Antibody Fv design against a DUF6504 domain-containing protein

The target is a DUF6504 domain-containing protein from Streptosporangiaceae, or possibly one domain of it.

Target sequence: MRRYDEPATVHTDDNEQPTRFTAWGRDYAIAEILGPHWEEVLPWWTGEHAGQSLEERTVRHYRVRANGRQKSAVVELVQTGEEWRVVAVED

Starting Fv, numbered sequentially along each chain: VH: QVQLVQSGAEVKKPGASVKVSCKASGYNSDIKRIHWVRQAPGQGLEWMGRIASFGGLTKYAPRLQDRVTMTRDTSTSTVYMELSSLRSEDTAVYYCARGLNSPDDYWGQGTTVTVSS VL: DVVMTQSPLSLPVTLGQPASISCKSSQSVETSLGYIYVNWFQQRPGQSPRRLIYENSNRASGVPDRFSGSGSGTDFTLKISRVEAEDVGVYYCMQSYTPLLTFGQGTRLEIK

Backbone model:
């Protein structure tokens, strides 16, 4: 497993599940979401998050099978608010 | 099986605000991503924005973002669209819709908003 | 933002004849993997809109097979192989490639 902090542009369906993303300048289709997403809530008592709603402080983790043009990989996507990042790729 | 039922027709004066409700009922009536689309008399469809199924996150059409607010009440499976500083050009039928990013779509019956002096 | 331009805006058609509606996007609405995010909607008189086509060429549930979508790049087409009286209404293309959904201006289909 390799770890990253790569910005991603992610499109979601009407259930807010990711369906495709762009990272490293390349497009990926999500063939499968592997198990349920996982959530954590960021601390409201720190200056970084003061005044944010519960929704703005909720971080969602998705483990997905991503298909690129030539290869596929299992990728962990993380959503915080409207921002998404790739945080891991499984070898 | 899911039905989107909107609030009734409204008549407003210029400068007022209007708030239209959209309630999901039937099987799986939980709030999903809801879009709002309006249609002025004799005109085409204009996408106004959407509100996420969770997180309260919104995205609005740039033309309207200064005047539109979308909210939800998860306890009643109801989404609201509020448009402020109404003008005569805002006279339209307002639709809520779900499934615009999916193969199957569901639309409310529409709410007529008339803005007249 | 992505502009969807339809032509013609008015389409009189004889019953039983084919109809064709064009939609052009101001930029690509296709991924590098070949997914095309073009949708077609029908609005019958006095009714809410209904999706006919998603992802350029797939019919939504319950849509008759006389409706088909096609296209690539920035040029997309909705075809009706044989127009029936119930097909009277306005047809819209819509792109869902970007988070800001945009509709074409509509094509009014009439029986002449």
């Amino acid at each position: 497993m390799r770890r990253y902090d790569e910005p991603a542009t992610v499109h979601t369906d009407d259930n807010e599940q990711p369906t495709r993303f762009t990272a490293w300048g390349r497009d990926y289709a999500i063939a499968e979401i592997l198990g349920p997403h996982w959530e954590e809530v960021l601390p409201w008592w720190t200056g970084e998050h003061a005044g944010q709603s519960l929704e703005e402080r909720t971080v969602r983790h998705y483990r997905v099978r991503a298909n690129g043009r030539q290869k596929s990989a299992v990728v962990e996507l993380v959503q915080t608010g409207e921002e998404w990042r790739v945080v891991a790729v499984e070898d | 099986q899911v039905q989107l039922v909107q609030s009734g027709a409204e008549v407003k004066k210029p400068g007022a605000s209007v708030k239209v409700s959209c309630k999901a009922s039937g099987y799986n009536s939980d709030i999903k991503r809801i879009h709002w689309v309006r249609q002025a008399p004799g005109q085409g469809l204009e996408w106004m924005g959407r509100i996420a199924s969770f997180g309260g996150l919104t995205k609005y059409a740039p033309r309207l973002q200064d005047r539109v607010t979308m909210t939800r009440d998860t306890s009643t499976s109801t989404v609201y669209m509020e448009l402020s500083s109404l003008r005569s050009e805002d006279t339209a039928v307002y639709y809520c819709a779900r499934g615009l990013n999916s193969p199957d779509d569901y639309w409310g019956q529409g709410t007529t908003v008339t803005v007249s002096s | 933002d992505v502009v969807m331009t339809q032509s013609p805006l008015s389409l009189p058609v004889t019953l039983g004849q084919p109809a064709s509606i064009s939609c052009k996007s101001s930029q690509s609405v296709e991924t590098s993997l070949g997914y095309i995010y073009v949708n077609w909607f029908q609005q019958r008189p006095g009714q809410s809109p209904r999706r006919l086509i998603y992802e350029n060429s797939n019919r939504a549930s319950g849509v008759p097979d006389r409706f088909s979508g096609s296209g690539s790049g920035t040029d997309f087409t909705l075809k009706i192989s044989r127009v029936e009286a119930e097909d009277v209404g306005v047809y819209y293309c819509m792109q869902s490639y970007t988070p800001l959904l945009t509709f074409g201006q509509g094509t009014r289909l009439e029986i002449k």

All structures here are computed rather than measured, as is each mutation's effect on binding.

1. One would expect the VH A52L, VL T98A variant to bind the target more tightly than the starting design. VH L52 rests against target E16, as the alanine does, while VL A98 gives up a marginal contact with target H11. VH F54 gains a backbone hydrogen bond to target E16 and packing against T58 and Q79, while VH R33 loses its contacts with target D14 and its salt bridge to E16. The larger leucine may reseat CDR-H2, but neither mutation is tested alone. Both carry forward.

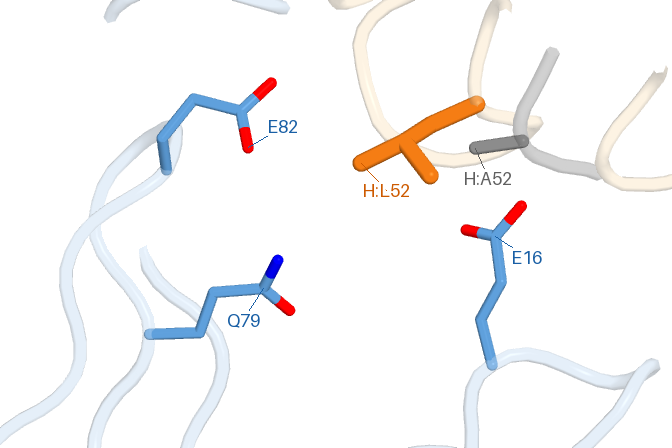
VH A52L with target E16, Q79 and E82, showing the old side chain in gray, the new one in orange and the target residues in blue. Here and below, any dashes link polar atoms that lie close in one sampled model; some don't hold up in repeat predictions, and the text doesn't count them.

2. The binder is modified through VH L52S and VL T31D, and its predicted affinity falls. The small serine only grazes target E16. VL D31 trades packing against target D27 for a salt bridge with R20, and neighboring VL S32 loses its backbone hydrogen bond to D27. VH R33 replaces VH R98 as the salt-bridge partner of target D14, and VH R50 loses its bridge to target E82. Lost bulk at VH 52 or an acid placed near target D27 could be responsible. Neither mutation is kept.

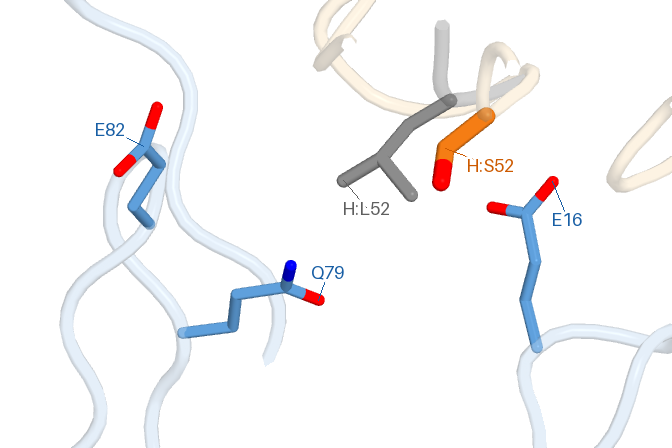
VH L52S with target E16, Q79 and E82.

3. For VH L57I with VH N101F, the computed effect on binding is unfavorable. Isoleucine lies against target G81 and E82 just as leucine does. Where the asparagine only brushes target T12, VH F101 packs against D13 and makes a backbone hydrogen bond to D14. VH S102 rearranges its hydrogen bonds to target D14, and VH R98 loses its salt bridge there, which may outweigh the added packing. The running best stays.

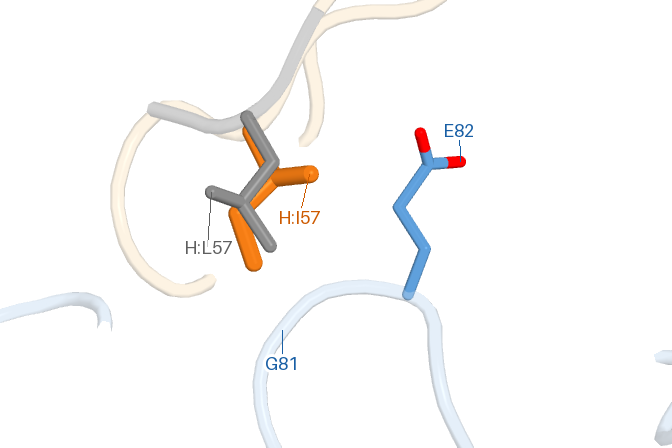
VH L57I with target G81 and E82.

4. Mutation: VL Y37H | predicted binding: weakened relative to the running best. Histidine keeps a hydrogen bond to target R20 and packs against it, but lacks the tyrosine's contact with target H11. The salt bridge from VL E55 to target R20 disappears, along with the packing of VL Y35 on R20 and VL T31 on target D27. A hydrogen bond alone seems insufficient to hold this cluster together. Tyrosine is retained.

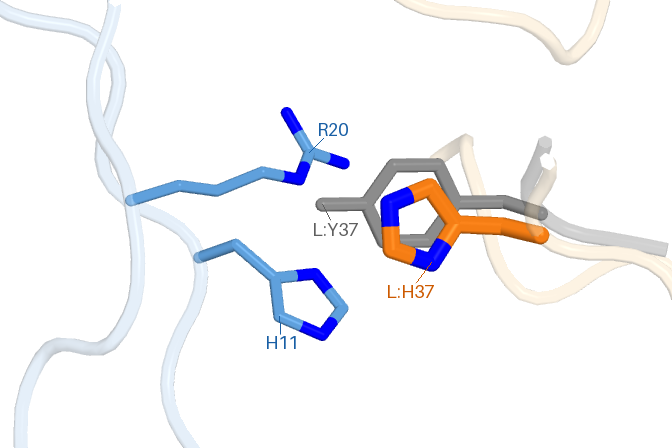
VL Y37H with target H11 and R20.

5. Re: VH G99Y, the design is predicted to bind the target more loosely. The backbone hydrogen bond to target D14 survives, but the new ring finds no contact of its own. VH S102 loses its hydrogen bond to the D14 backbone, VL Y35 leaves target R20, and VL Y37 shifts its packing from target H11 to R20. Bulk in this part of CDR-H3 may displace its neighbors. Glycine stays.

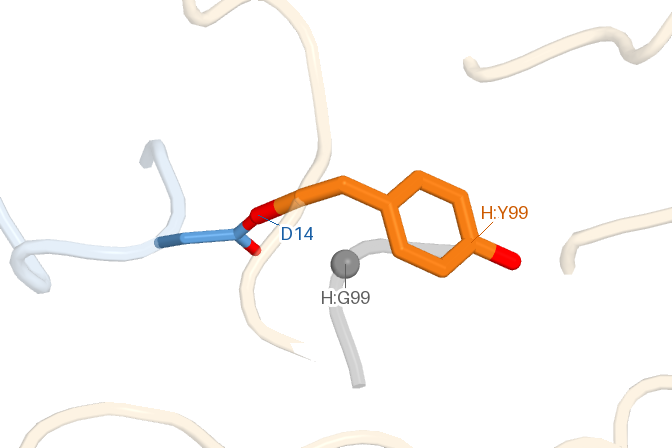
VH G99Y with target D14.

6. Swapping in VL L33P is expected to leave a far weaker binder. In the running best, this CDR-L1 leucine nestles against target D27, Y28, A29 and R69. The variant cannot be placed reliably on the target, so its contacts are unknown. Proline has less reach and constrains the backbone, and either property could spoil the fit. The mutation is dropped.

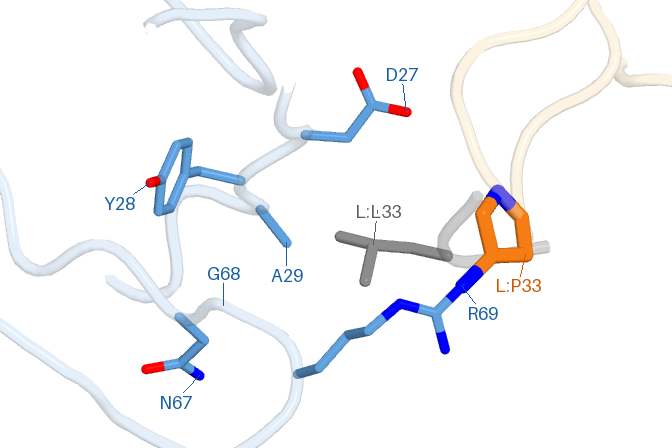
VL L33P with target D27, Y28, A29, N67, G68 and R69.

7. One would expect the VL Y37W variant to bind more weakly than the running best. Tryptophan packs against target R20 but reproduces neither the tyrosine's hydrogen bond to it nor the contact with target H11. As with histidine, VL Y35 and VL E55 lose their hold on R20. A larger aromatic surface apparently cannot replace the tyrosine's geometry, and the running best stands.

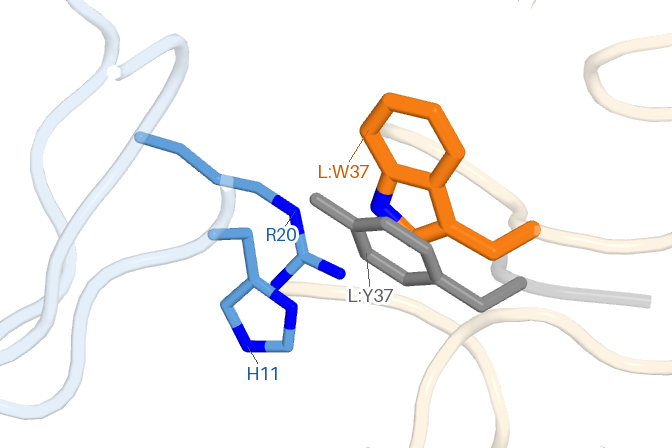
VL Y37W with target H11 and R20.

8. The binder is modified through VL S96N and VL A98T, and its predicted affinity rises. Both sit in CDR-L3, and the second restores the starting threonine. VL 96 only skims target H11 before and after, and VL 98 has no persistent target contact in either design. The contacts do not explain the gain, and neither mutation can be credited alone. This design becomes the running best.

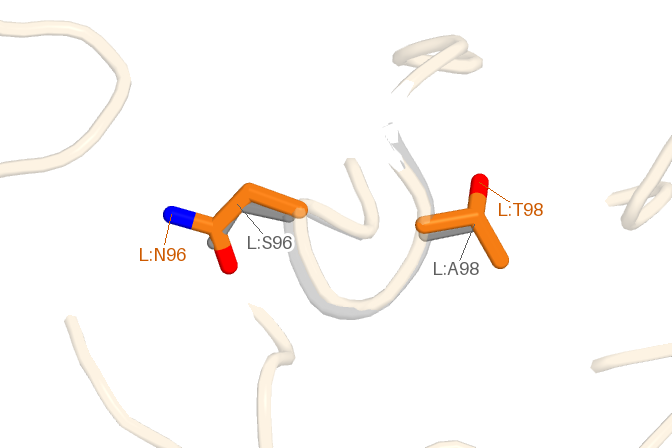
VL S96N and VL A98T, with no target residue near enough to be drawn.

9. For VL Y37F, the computed effect on binding is strongly unfavorable. Removing just the hydroxyl costs the hydrogen bond to target R20, and the ring now packs against R20 instead of target H11. New contacts from VH K32 to target N15, and from VH R33 and VH S53 to target E16, do not compensate. The hydroxyl probably helps position the ring as well as bonding to the arginine. Tyrosine stays.

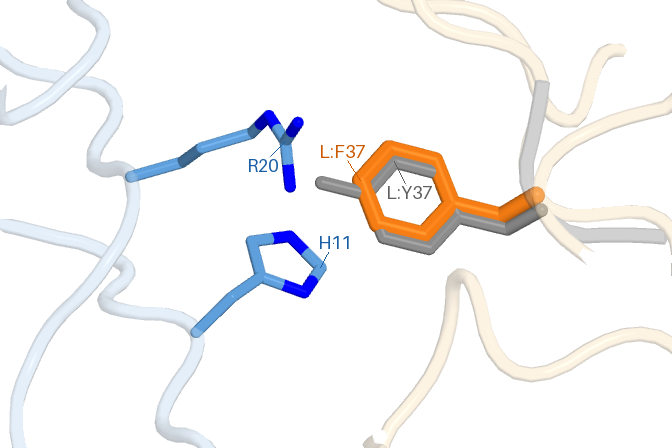
VL Y37F with target H11 and R20.

10. Mutations: VH S53K and VH N101L | predicted binding: weakened relative to the running best. Lysine keeps the backbone hydrogen bond to target E16 and adds packing, but forms no salt bridge despite the opposite charges. Leucine, like the asparagine, hardly reaches target T12. VH R33 loses its hydrogen bond to the target D13 backbone, and VH R98 stops packing on target D14. These losses may account for the decline, though the two mutations cannot be separated. Both are dropped.

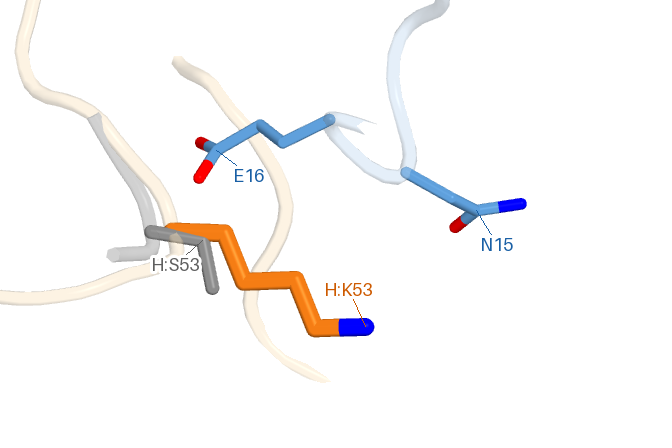
VH S53K with target N15 and E16.

11. Re: VL Y35F with VL Y37S, the design is predicted to bind far more loosely. VL F35 stays against target A29 but no longer covers R20. VL S37 still hydrogen-bonds to target R20, yet has no ring to lay against H11. VH R33 also loses its bond to the target D13 backbone. Thinner packing around target H11 and R20 is a plausible cause, and both tyrosines are retained.

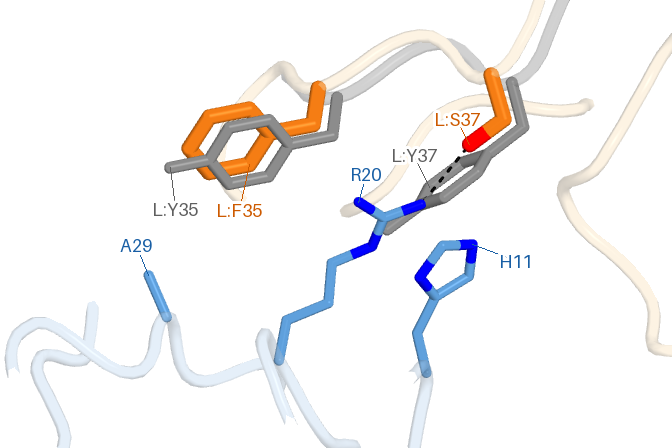
VL Y35F and VL Y37S with target H11, R20 and A29.

12. Swapping in VH R33D and VH T58N is expected to leave a much weaker binder. In the running best, the CDR-H1 arginine hydrogen-bonds to target T12 and the D13 backbone, while the CDR-H2 threonine only grazes target E82. The variant yields no trustworthy model of the complex. Repulsion between the new aspartate and target D13, D14 and E16 is a reasonable guess, but a role for VH T58N is not excluded. Neither is kept.

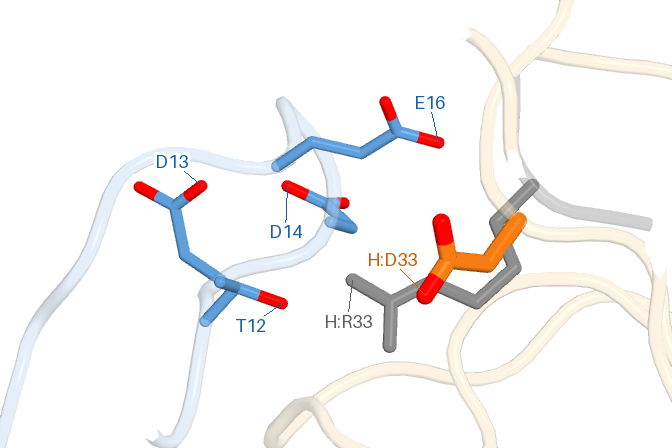
VH R33D with target T12, D13, D14 and E16.

13. One would expect the VL E55I, VL Y97M variant to bind far more weakly than the running best. Isoleucine removes the CDR-L2 salt bridge to target R20 and makes no lasting contact in its place. In CDR-L3, VL 97 goes from brushing target H11 to a backbone hydrogen bond with R20. VH gains contacts at target N15 and E16 but loses a bond to D13, and VL Y35 comes away from target R20 and A29. Leaving R20 without this countercharge may be costly, although the methionine could contribute. The running best stays.

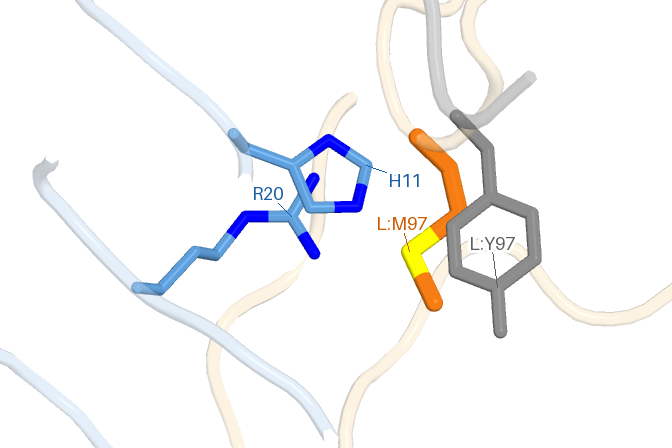
VL Y97M with target H11 and R20.

14. The binder is modified through VH S102K and VL L33Y, and its predicted affinity falls sharply. In the running best, the CDR-H3 serine sits against target D14 and hydrogen-bonds to its backbone, while the leucine covers target D27, Y28, A29 and R69. No dependable binding arrangement emerges for the variant. Both replacements are larger, and either may crowd a close fit. Both are dropped.

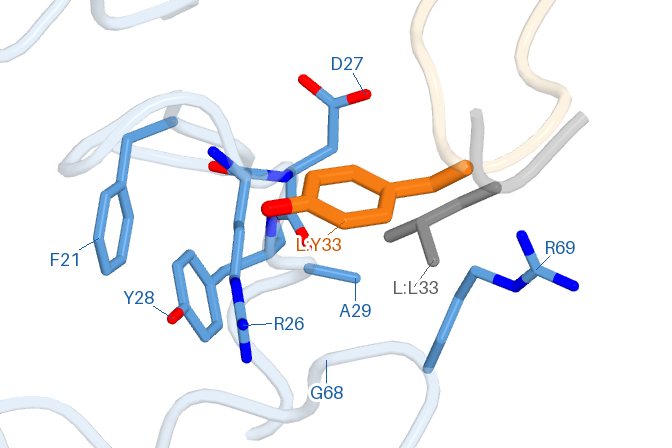
VL L33Y, laid onto the earlier design's pose, with target F21, R26, D27, Y28, A29, G68 and R69.

15. For VH R50Q with VL L33V, the computed effect on binding is strongly unfavorable. Neutral glutamine loses the CDR-H2 salt bridge to target E82. The shorter valine meets target G68 instead of the leucine's patch of D27, Y28, A29 and R69. VH K32 and VH R33 gain contacts along target D14 to E16, but VH R98 releases D14 and VL Y35 leaves target R20. Each mutation removes a plausible anchor, so their shares are unclear. Neither carries forward.

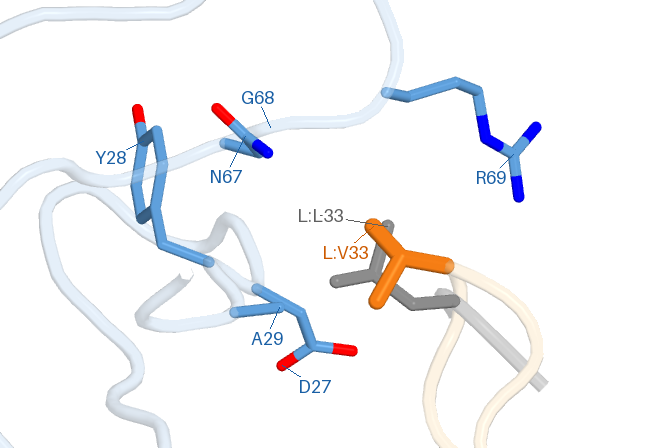
VL L33V with target D27, Y28, A29, N67, G68 and R69.

16. Mutation: VL T31N | predicted binding: improved relative to the running best. Asparagine packs against target D27, as threonine does. The new contacts arise on the other chain, where the VH R33 backbone and the VH S53 side chain hydrogen-bond to target E16. A neutral amide may suit the neighborhood of D27 better than the aspartate of design 2, but the local contacts do not explain its advantage over threonine. The mutation is kept.

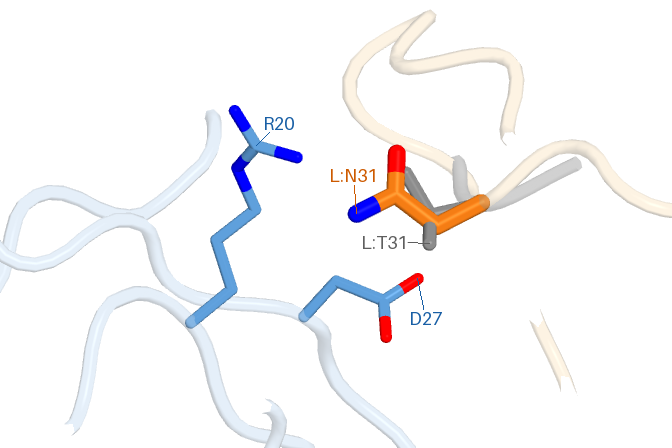
VL T31N with target R20 and D27.

Design 16 is the overall best, differing from the start by VH A52L, VL T31N and VL S96N. It is predicted to bind far better than the starting Fv, with moderate confidence in the modelled interface.

Final Fv: VH: QVQLVQSGAEVKKPGASVKVSCKASGYNSDIKRIHWVRQAPGQGLEWMGRILSFGGLTKYAPRLQDRVTMTRDTSTSTVYMELSSLRSEDTAVYYCARGLNSPDDYWGQGTTVTVSS VL: DVVMTQSPLSLPVTLGQPASISCKSSQSVENSLGYIYVNWFQQRPGQSPRRLIYENSNRASGVPDRFSGSGSGTDFTLKISRVEAEDVGVYYCMQNYTPLLTFGQGTRLEIK

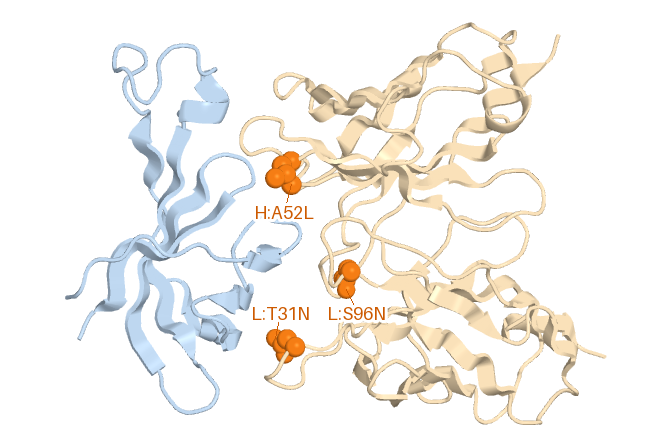
The whole final complex, with the target in pale blue, the binder in pale orange and the side chains that differ from the start as orange spheres.

On VL, the predictions favor a close fit around target R20 and the nearby D27 to A29 strand. They prefer tyrosine at VL 37, the only residue tried there that both packs against target H11 and hydrogen-bonds to R20. Leucine suits VL 33, and neutral asparagine suits VL 31. Evidence from paired mutations also supports tyrosine at VL 35, an acid at VL 55 and asparagine at VL 96 alongside VL T98.

On VH, the predictions favor arginine at 33 beside the target's acidic stretch from D13 to E16, and arginine at 50 opposite target E82. Hydrophobic VH L52, F54 and L57 supply packing, while small VH S53, G99 and S102 hydrogen-bond to target E16 or D14. Of these positions, only VH 99 is tested alone, and VH 54 is never varied.

The predictions disfavor replacing VL Y37 or VL L33, adding bulk to CDR-H3 near target D14, and removing or reversing the binder's interface charges. A new salt bridge or extra packing does not reliably improve predicted binding when established contacts are lost in exchange.